Shaping a minibinder against a bacterial molecular chaperone

The starting design is a 69-residue minibinder with two strands and two helices. It lays its first strand alongside a strand of its target, a molecular chaperone from Gammaproteobacteria (possibly one domain of it), and rests both helices on the neighboring sheet. All structures and outcomes here are computed predictions, with no binding measurements behind them.

Target sequence: MQPTDQLVSKVPSHIVASARPANAANGGRLADFNVAVWLHLPGVADLPVTLLLNYRDGERSREVVIDHGTVNKQSRILLSGVARLPFSLRIEDAQIKLRAAVPLSRVIAEEVFMQAVEQQAGAARPVATSL

Starting binder: EREFSFYFSKGGKEFRFDSSIPSKEVSEFLEKIKKGYIKYGGENWDELKEIFLEFLEEQREYLEELRRR

The two are predicted to dock like this:
Amino acid sequence: MQPTDQLVSKVPSHIVASARPANAANGGRLADFNVAVWLHLPGVADLPVTLLLNYRDGERSREVVIDHGTVNKQSRILLSGVARLPFSLRIEDAQIKLRAAVPLSRVIAEEVFMQAVEQQAGAARPVATSL
Amino acid sequence: EREFSFYFSKGGKEFRFDSSIPSKEVSEFLEKIKKGYIKYGGENWDELKEIFLEFLEEQREYLEELRRR
């Protein structure tokens, strides 16, 4: 059975477009995103949850885990991490989702932060000086 | 114009910043925020959100100051 994943937020297309993918060792590409979400789950406490990023790469649906955590006694949780997305064609329909072992009825995203991660340059000041 | 941007949504309102804030500093700060949240059982929820917002605003202002030189 498909888990009852709850949509937290879509990843805006301009955030995906701001990514600078790197070549992966296996011939594909990688794009990294910092994600942080402050969530409220009314009536829920002490429940383990997993934060996921779902996306499409051409015809393939893929998902990556961003973070794990436990909803606190005030029905709130902060989840954050770097989502590392392997892809061959392009990243489409990217969405942040929340998963638990029991059905989730309501997830409120109080604050959402997303940012494409700069690829590690290997030099202290790599950009723009090569003109 | 180039777009280095991040997406931030607060209280159902969306903010879009056209900023080149280095992602490493953001990641390190988020790690500290998360550790503090876990350590205190989430009792500092609103304070941590405000601290993160202040951090983002300070980074944006600093980078804009550098561009004016």
């Amino acid at each position: 059975m498909q888990p009852t994943d709850q949509l937290v937020s879509k990843v805006p297309s301009h955030i995906v477009a701001s990514a600078r993918p790197a070549n992966a060792a296996n011939g594909g590409r990688l794009a990294d995103f910092n994600v942080a979400v402050w969530l409220h789950l009314p009536g829920v406490a002490d429940l383990p949850v997993t934060l996921l990023l779902n996306y499409r790469d051409g015809e393939r649906s893929r998902e990556v885990v961003i973070d794990h955590g436990t909803v606190n006694k005030q029905s709130r949780i902060l989840l954050s991490g770097v989502a590392r997305l392997p892809f061959s064609l392009r990243i489409e329909d990217a969405q942040i989702k929340l998963r638990a072992a029991v059905p989730l009825s309501r997830v409120i995203a109080e604050e959402v932060f997303m940012q494409a991660v700069e690829q590690q340059a290997g030099a202290a000041r790599p950009v723009a000086t090569s003109l | 114009e180039r777009e280095f941007s991040f997406y931030f949504s607060k209280g159902g309102k969306e903010f879009r910043f056209d900023s080149s804030i280095p992602s490493k500093e953001v990641s390190e700060f988020l790690e500290k925020i998360k550790k503090g949240y876990i350590k205190y059982g989430g009792e500092n929820w609103d304070e941590l959100k405000e601290i993160f917002l202040e951090f983002l605003e300070e980074q944006r202002e600093y980078l804009e100051e550098l561009r004016r030189r």

The binder's Tyr7, Ser9 and Gly11 form backbone hydrogen bonds with the target's Met114, Val112 and Glu110. Nonpolar binder side chains surround target Phe113 and Trp38, while binder Lys34 and Lys49 pair with target Asp67 and Glu110. Each mutant is compared with the best design so far, called the parent sequence.

What does Lys34Thr/Gly42Asn do, in the first helix and the loop after it? The mutant is predicted to bind worse. Lys34 makes a salt bridge to target Asp67 and a hydrogen bond to the backbone of target Ser80, while Gly42 grazes target Asn72. Short, neutral threonine cannot make that bridge, but the mutant has no reliable modelled placement, and neither substitution can be blamed alone.

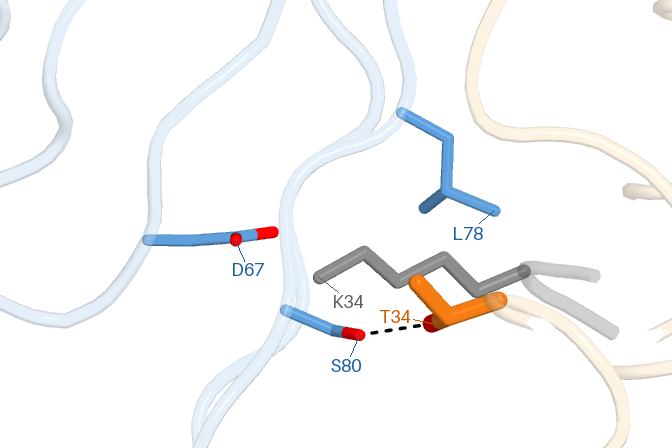
Lys34Thr near target Asp67, Leu78 and Ser80, with the old side chain gray, the new one orange and target residues blue. In every panel, a dashed line is a polar contact in that particular model; the text counts only contacts that most of the models share.

How does Lys10Phe/Lys34Tyr fare? It is predicted to destabilize the complex. In the parent sequence, Lys10 on the first strand lies against target Glu111, so both substitutions remove a positive charge beside an acidic residue. That may explain the loss, although the mutant's position is too uncertain to show where the rings go.

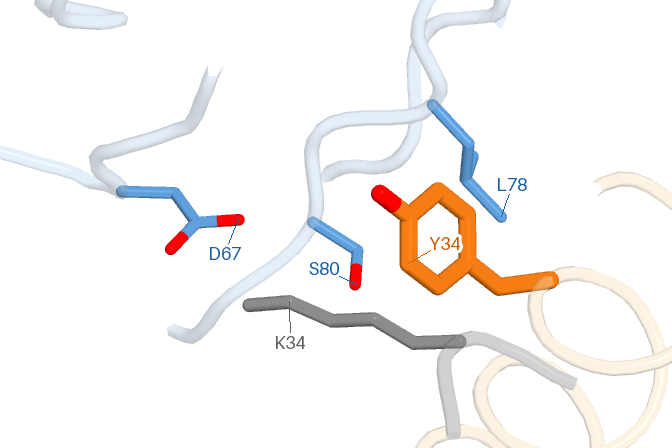
Lys34Tyr with target Asp67, Leu78 and Ser80.

What about Lys49Arg in the second helix? Predicted binding is worse. Lysine lies along target Trp38 and Glu111 and forms a salt bridge with target Glu110. Arginine keeps the charge on a broader tip, but without a dependable model of this complex, the cause remains open.

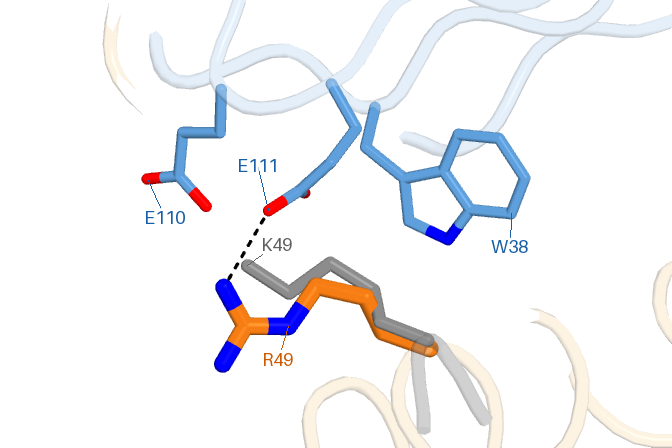
Lys49Arg with target Trp38, Glu110 and Glu111.

What follows from Phe6Met on the first strand? This mutant is predicted to bind far better and becomes the parent sequence. Methionine touches the same target residues as phenylalanine, Phe113 and Gln115. Elsewhere, binder Lys10 gains a salt bridge to target Glu111, and binder Leu30 and Ile33 reach target Trp38 and Leu78, while some other contacts lapse. A flexible chain in place of a rigid ring may let the binder settle more comfortably around target Phe113.

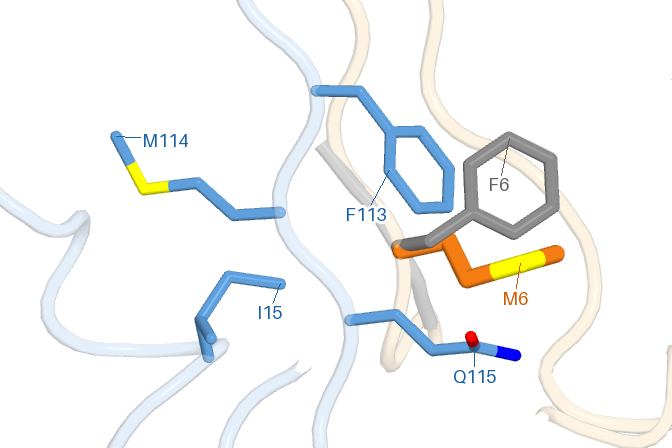
Phe6Met with target Ile15, Phe113, Met114 and Gln115.

How does the complex respond to Arg2Lys/Trp45Tyr? The pair is predicted to stabilize it, and both substitutions are kept. In the second helix, tyrosine retains tryptophan's contacts with target Trp38, Arg76 and Ile77 and its hydrogen bond to target Glu110. It adds hydrogen bonds to the backbone of target Leu39 and, from its own backbone, to target Trp38. Near the binder's N terminus, Lys2 meets target Arg20 despite their like charges, where arginine has no lasting contact. Tyrosine seems the likelier contributor, but it is not tested alone.

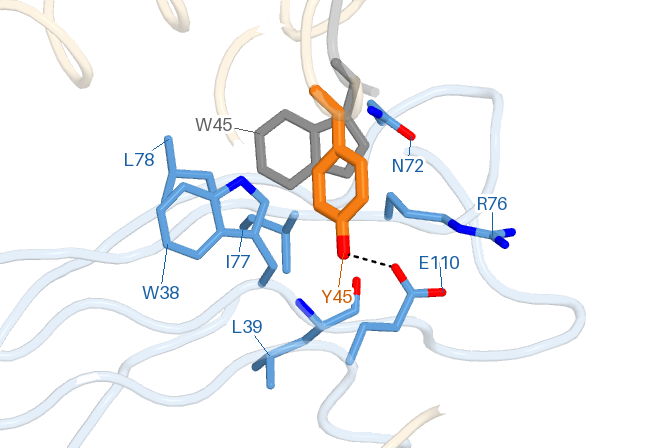
Trp45Tyr among target Trp38, Leu39, Arg76, Ile77 and Glu110, with the old binder laid onto the new pose.

What happens with Lys2Met? Predicted binding is about the same, and Lys2 stays. Methionine removes the like charge beside target Arg20 but also loses contact with it, so the two effects may cancel.

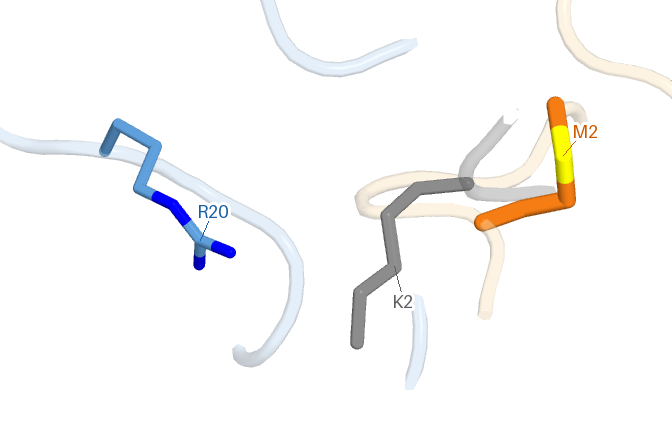
Lys2Met with target Arg20.

Where does Ile33Trp, in the first helix, lead? It is predicted to destabilize the complex greatly. Isoleucine only brushes target Leu78, and tryptophan finds no consistent target partner. The contacts do not explain so large a loss; perhaps the bulky ring disturbs the binder's own packing.

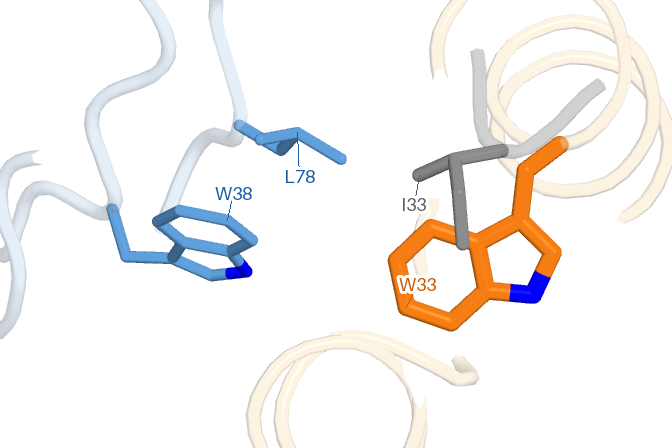
Ile33Trp with target Trp38 and Leu78.

What comes of Lys34Tyr/Tyr45Lys, one substitution in each helix? The mutant is predicted to bind far worse and cannot be placed reliably on the target. It gives up both the charge that pairs with target Asp67 and the ring that sits among target Trp38, Arg76, Ile77 and Glu110. Either loss could matter. The binder's composition is unchanged, which shows the importance of where each side chain sits.

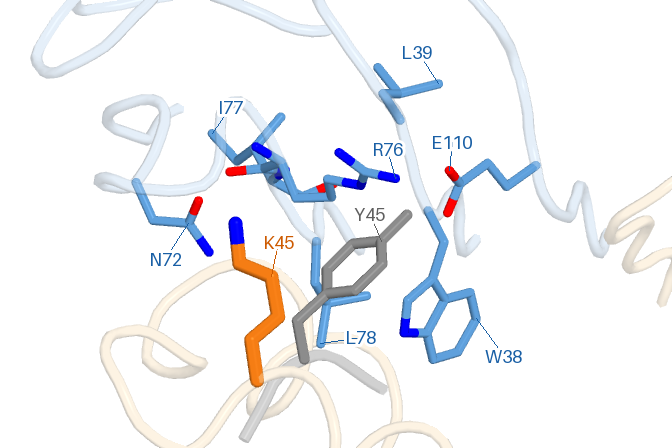
Tyr45Lys among target Trp38, Leu39, Arg76, Ile77 and Glu110, with the mutant laid onto the earlier design's pose.

How does Lys49Tyr compare with the parent sequence? It is expected to bind worse. The ring still lies against target Trp38 and Glu111, but a hydrogen bond to Glu111 replaces the salt bridge to target Glu110. Binder Tyr45 also stops packing against that Glu110, suggesting that a rigid ring at position 49 unsettles its neighbor.

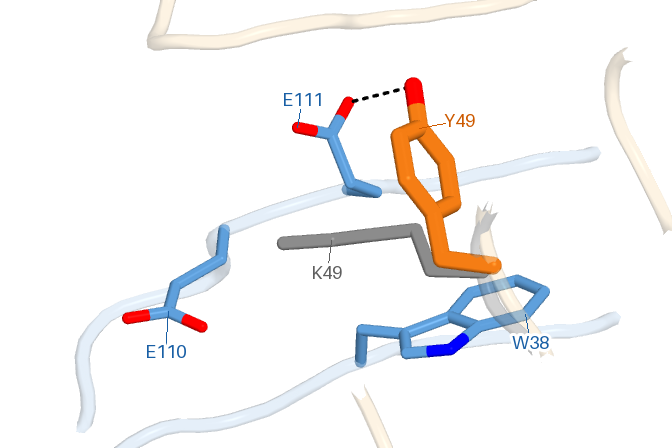
Lys49Tyr with target Trp38, Glu110 and Glu111.

And Glu3His, in the N-terminal loop? The predicted stability of the complex hardly moves, so Glu3 remains. Glutamate has no persistent target contact and histidine only skims target Arg20, consistent with a peripheral position.

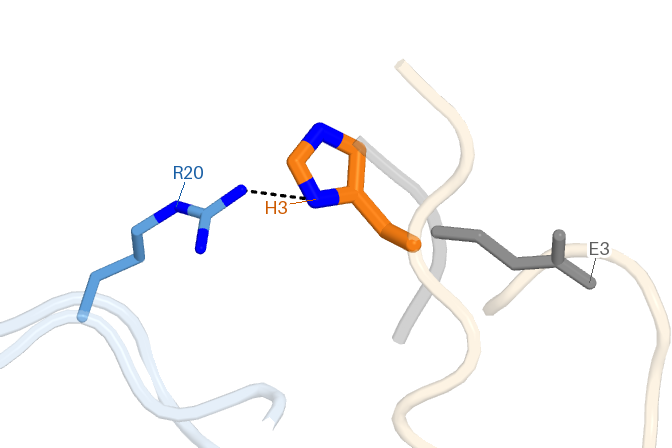
Glu3His with target Arg20.

What does Phe8Leu/Lys49Arg bring? Predicted binding stays about level, and the pair is not kept. On the first strand, leucine maintains phenylalanine's contact with target Phe113. Arginine stays against target Trp38 and shifts the salt bridge from target Glu110 to Glu111. Since Lys49Arg alone is unfavorable in the starting design, its effect appears to depend on the surrounding sequence.

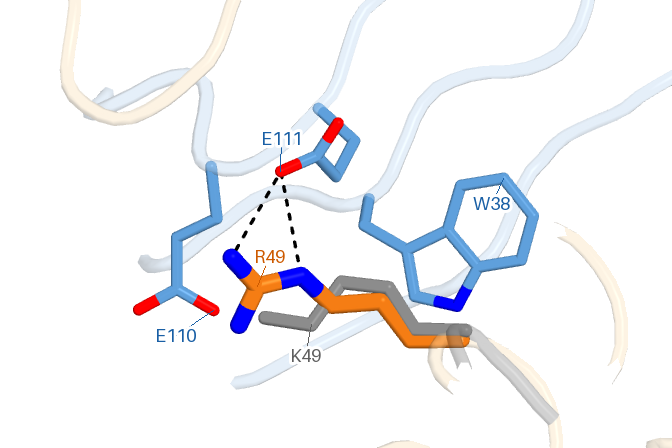
Lys49Arg beside target Trp38, Glu110 and Glu111.

What is the effect of Phe4Tyr in the N-terminal loop? It is predicted to stabilize the complex and joins the parent sequence. Phenylalanine rests against target Glu118. Tyrosine hydrogen-bonds to that residue, spreads across target Arg20, Gln115, Ala116 and Val117, and bonds through its backbone to Gln115. The added hydroxyl plausibly anchors a loose end of the binder.

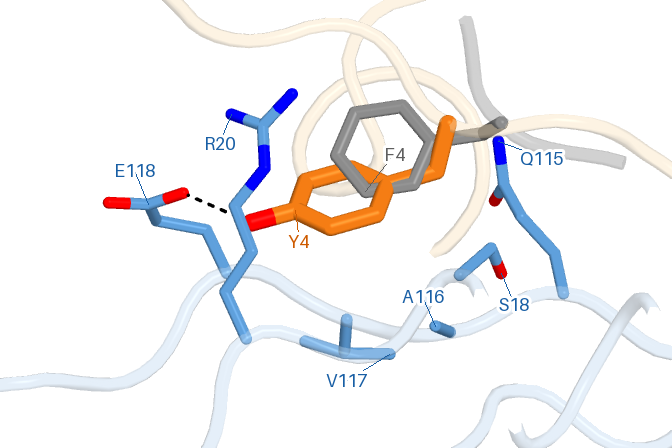
Phe4Tyr with target Ser18, Arg20 and Gln115 through Glu118.

How does Tyr4Phe/Tyr37Val turn out? Binding is predicted to be far worse. Phe4 loses the tyrosine's network and merely grazes target Ser18. In the first helix, Tyr37 lies against target Ile77 and Leu78 and hydrogen-bonds to the latter's backbone, whereas the smaller valine makes no lasting contact. Undoing Phe4Tyr probably accounts for part of the loss, and Tyr37Val may add to it.

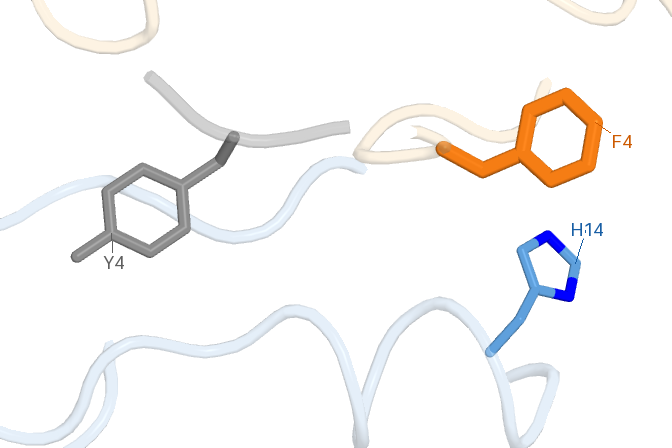
Tyr4Phe with target His14, the old binder laid onto the new pose.

What does Ser5Pro do at the start of the first strand? It leaves predicted binding essentially unchanged, and the parent sequence stands. Serine's faint contacts with target Ile15, Met114, Gln115 and Ala116 give way to proline resting on target Ser18. Proline lacks a backbone NH and often disrupts strands, but seems tolerated at this end.

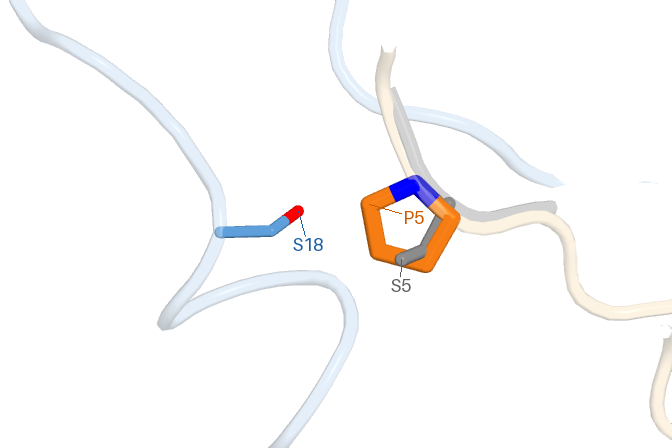
Ser5Pro with target Ser18.

What of Val26Asn/Lys49Met, spanning both helices? The pair is predicted to be roughly neutral and is not carried forward. Asparagine keeps valine's contact with target Phe113 and hydrogen-bonds to target Gln115. Methionine loses the salt bridge but lies along target Trp38, Glu110 and Glu111. Much of lysine's contribution may therefore come from its long chain, though Asn26 could be offsetting the missing charge.

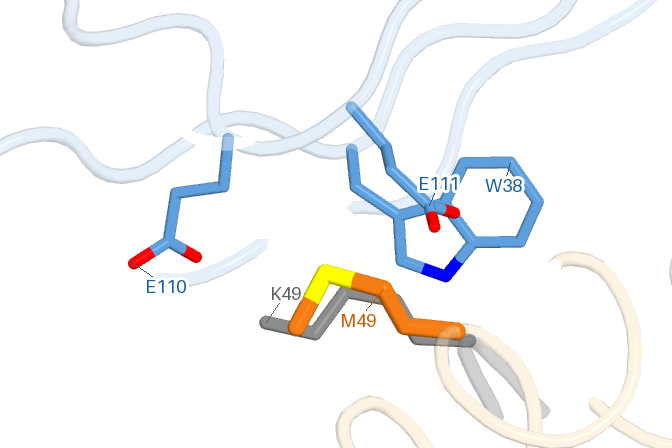
Lys49Met with target Trp38, Glu110 and Glu111.

How does Lys49His behave? It is predicted to destabilize the complex severely. Like tyrosine here, histidine touches target Trp38 and hydrogen-bonds to target Glu111 without bridging to target Glu110. Farther away, binder Lys2 and Tyr4 lose their packing against target Arg20, and Tyr4 loses its backbone bond to target Gln115. A ring at position 49 may shift how the whole binder sits.

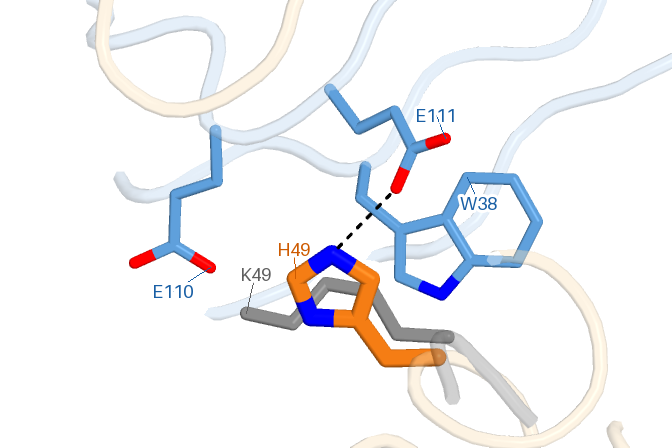
Lys49His with target Trp38, Glu110 and Glu111.

What happens with Ser5Pro/Glu31Arg? The mutant is predicted to bind better, and both substitutions are kept. Proline again meets target Ser18, while position 31 in the first helix has no lasting target contact before or after. Binder Arg16 gains contact with target His14, and binder Lys34 bonds to the backbone of target Leu78, though some contacts go, including binder Gly11's bond to target Glu110. Because Ser5Pro alone is neutral, Arg31 probably contributes, by itself or together with proline. The contacts do not show how; overall charge or helix stability could be involved.

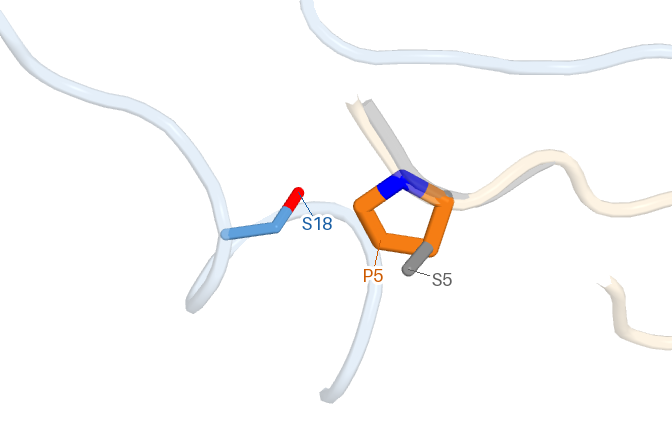
Ser5Pro beside target Ser18.

The best design overall carries Arg2Lys/Phe4Tyr/Ser5Pro/Phe6Met/Glu31Arg/Trp45Tyr. It is predicted to bind far better than the starting design, and its interface is modelled with confidence.

Final binder: EKEYPMYFSKGGKEFRFDSSIPSKEVSEFLRKIKKGYIKYGGENYDELKEIFLEFLEEQREYLEELRRR

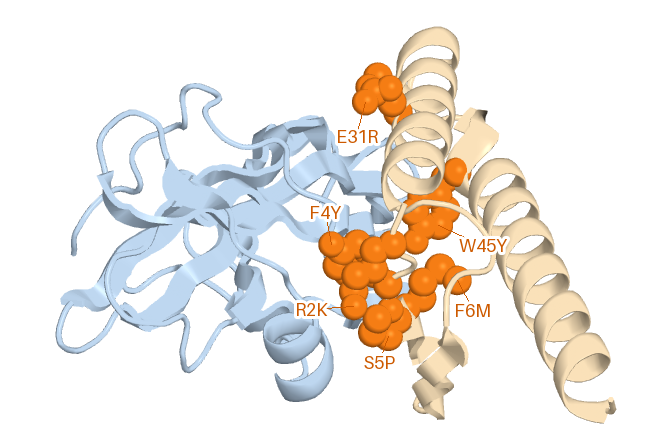
The final complex, with the target pale blue, the binder pale orange and side chains that differ from the start as orange spheres.

Against this target, the predictions favor a binder strand paired through Tyr7 and Ser9 with target Met114 and Val112, together with a nonpolar cover over target Phe113. Binder Met6, Val26, Leu30, Phe52 and Leu56 supply that cover, with flexible methionine much preferred to phenylalanine at position 6. They also favor tyrosines that both pack and hydrogen-bond: Tyr4 by target Glu118, Tyr37 by target Leu78, and Tyr45 by target Trp38, Leu39 and Glu110. Of these, only Tyr4 is tested in isolation.

Beside target Asp67 and Glu110, the predictions favor keeping lysines at binder positions 34 and 49, although the evidence for 34 comes from double mutants, and 49 accepts other long, flexible chains in some combinations. Arg31 is favored alongside Pro5, while the single substitutions at binder positions 2 and 3 matter little. The predictions argue against rings at position 49, tryptophan at 33, and combinations that remove Lys34 or those interface tyrosines.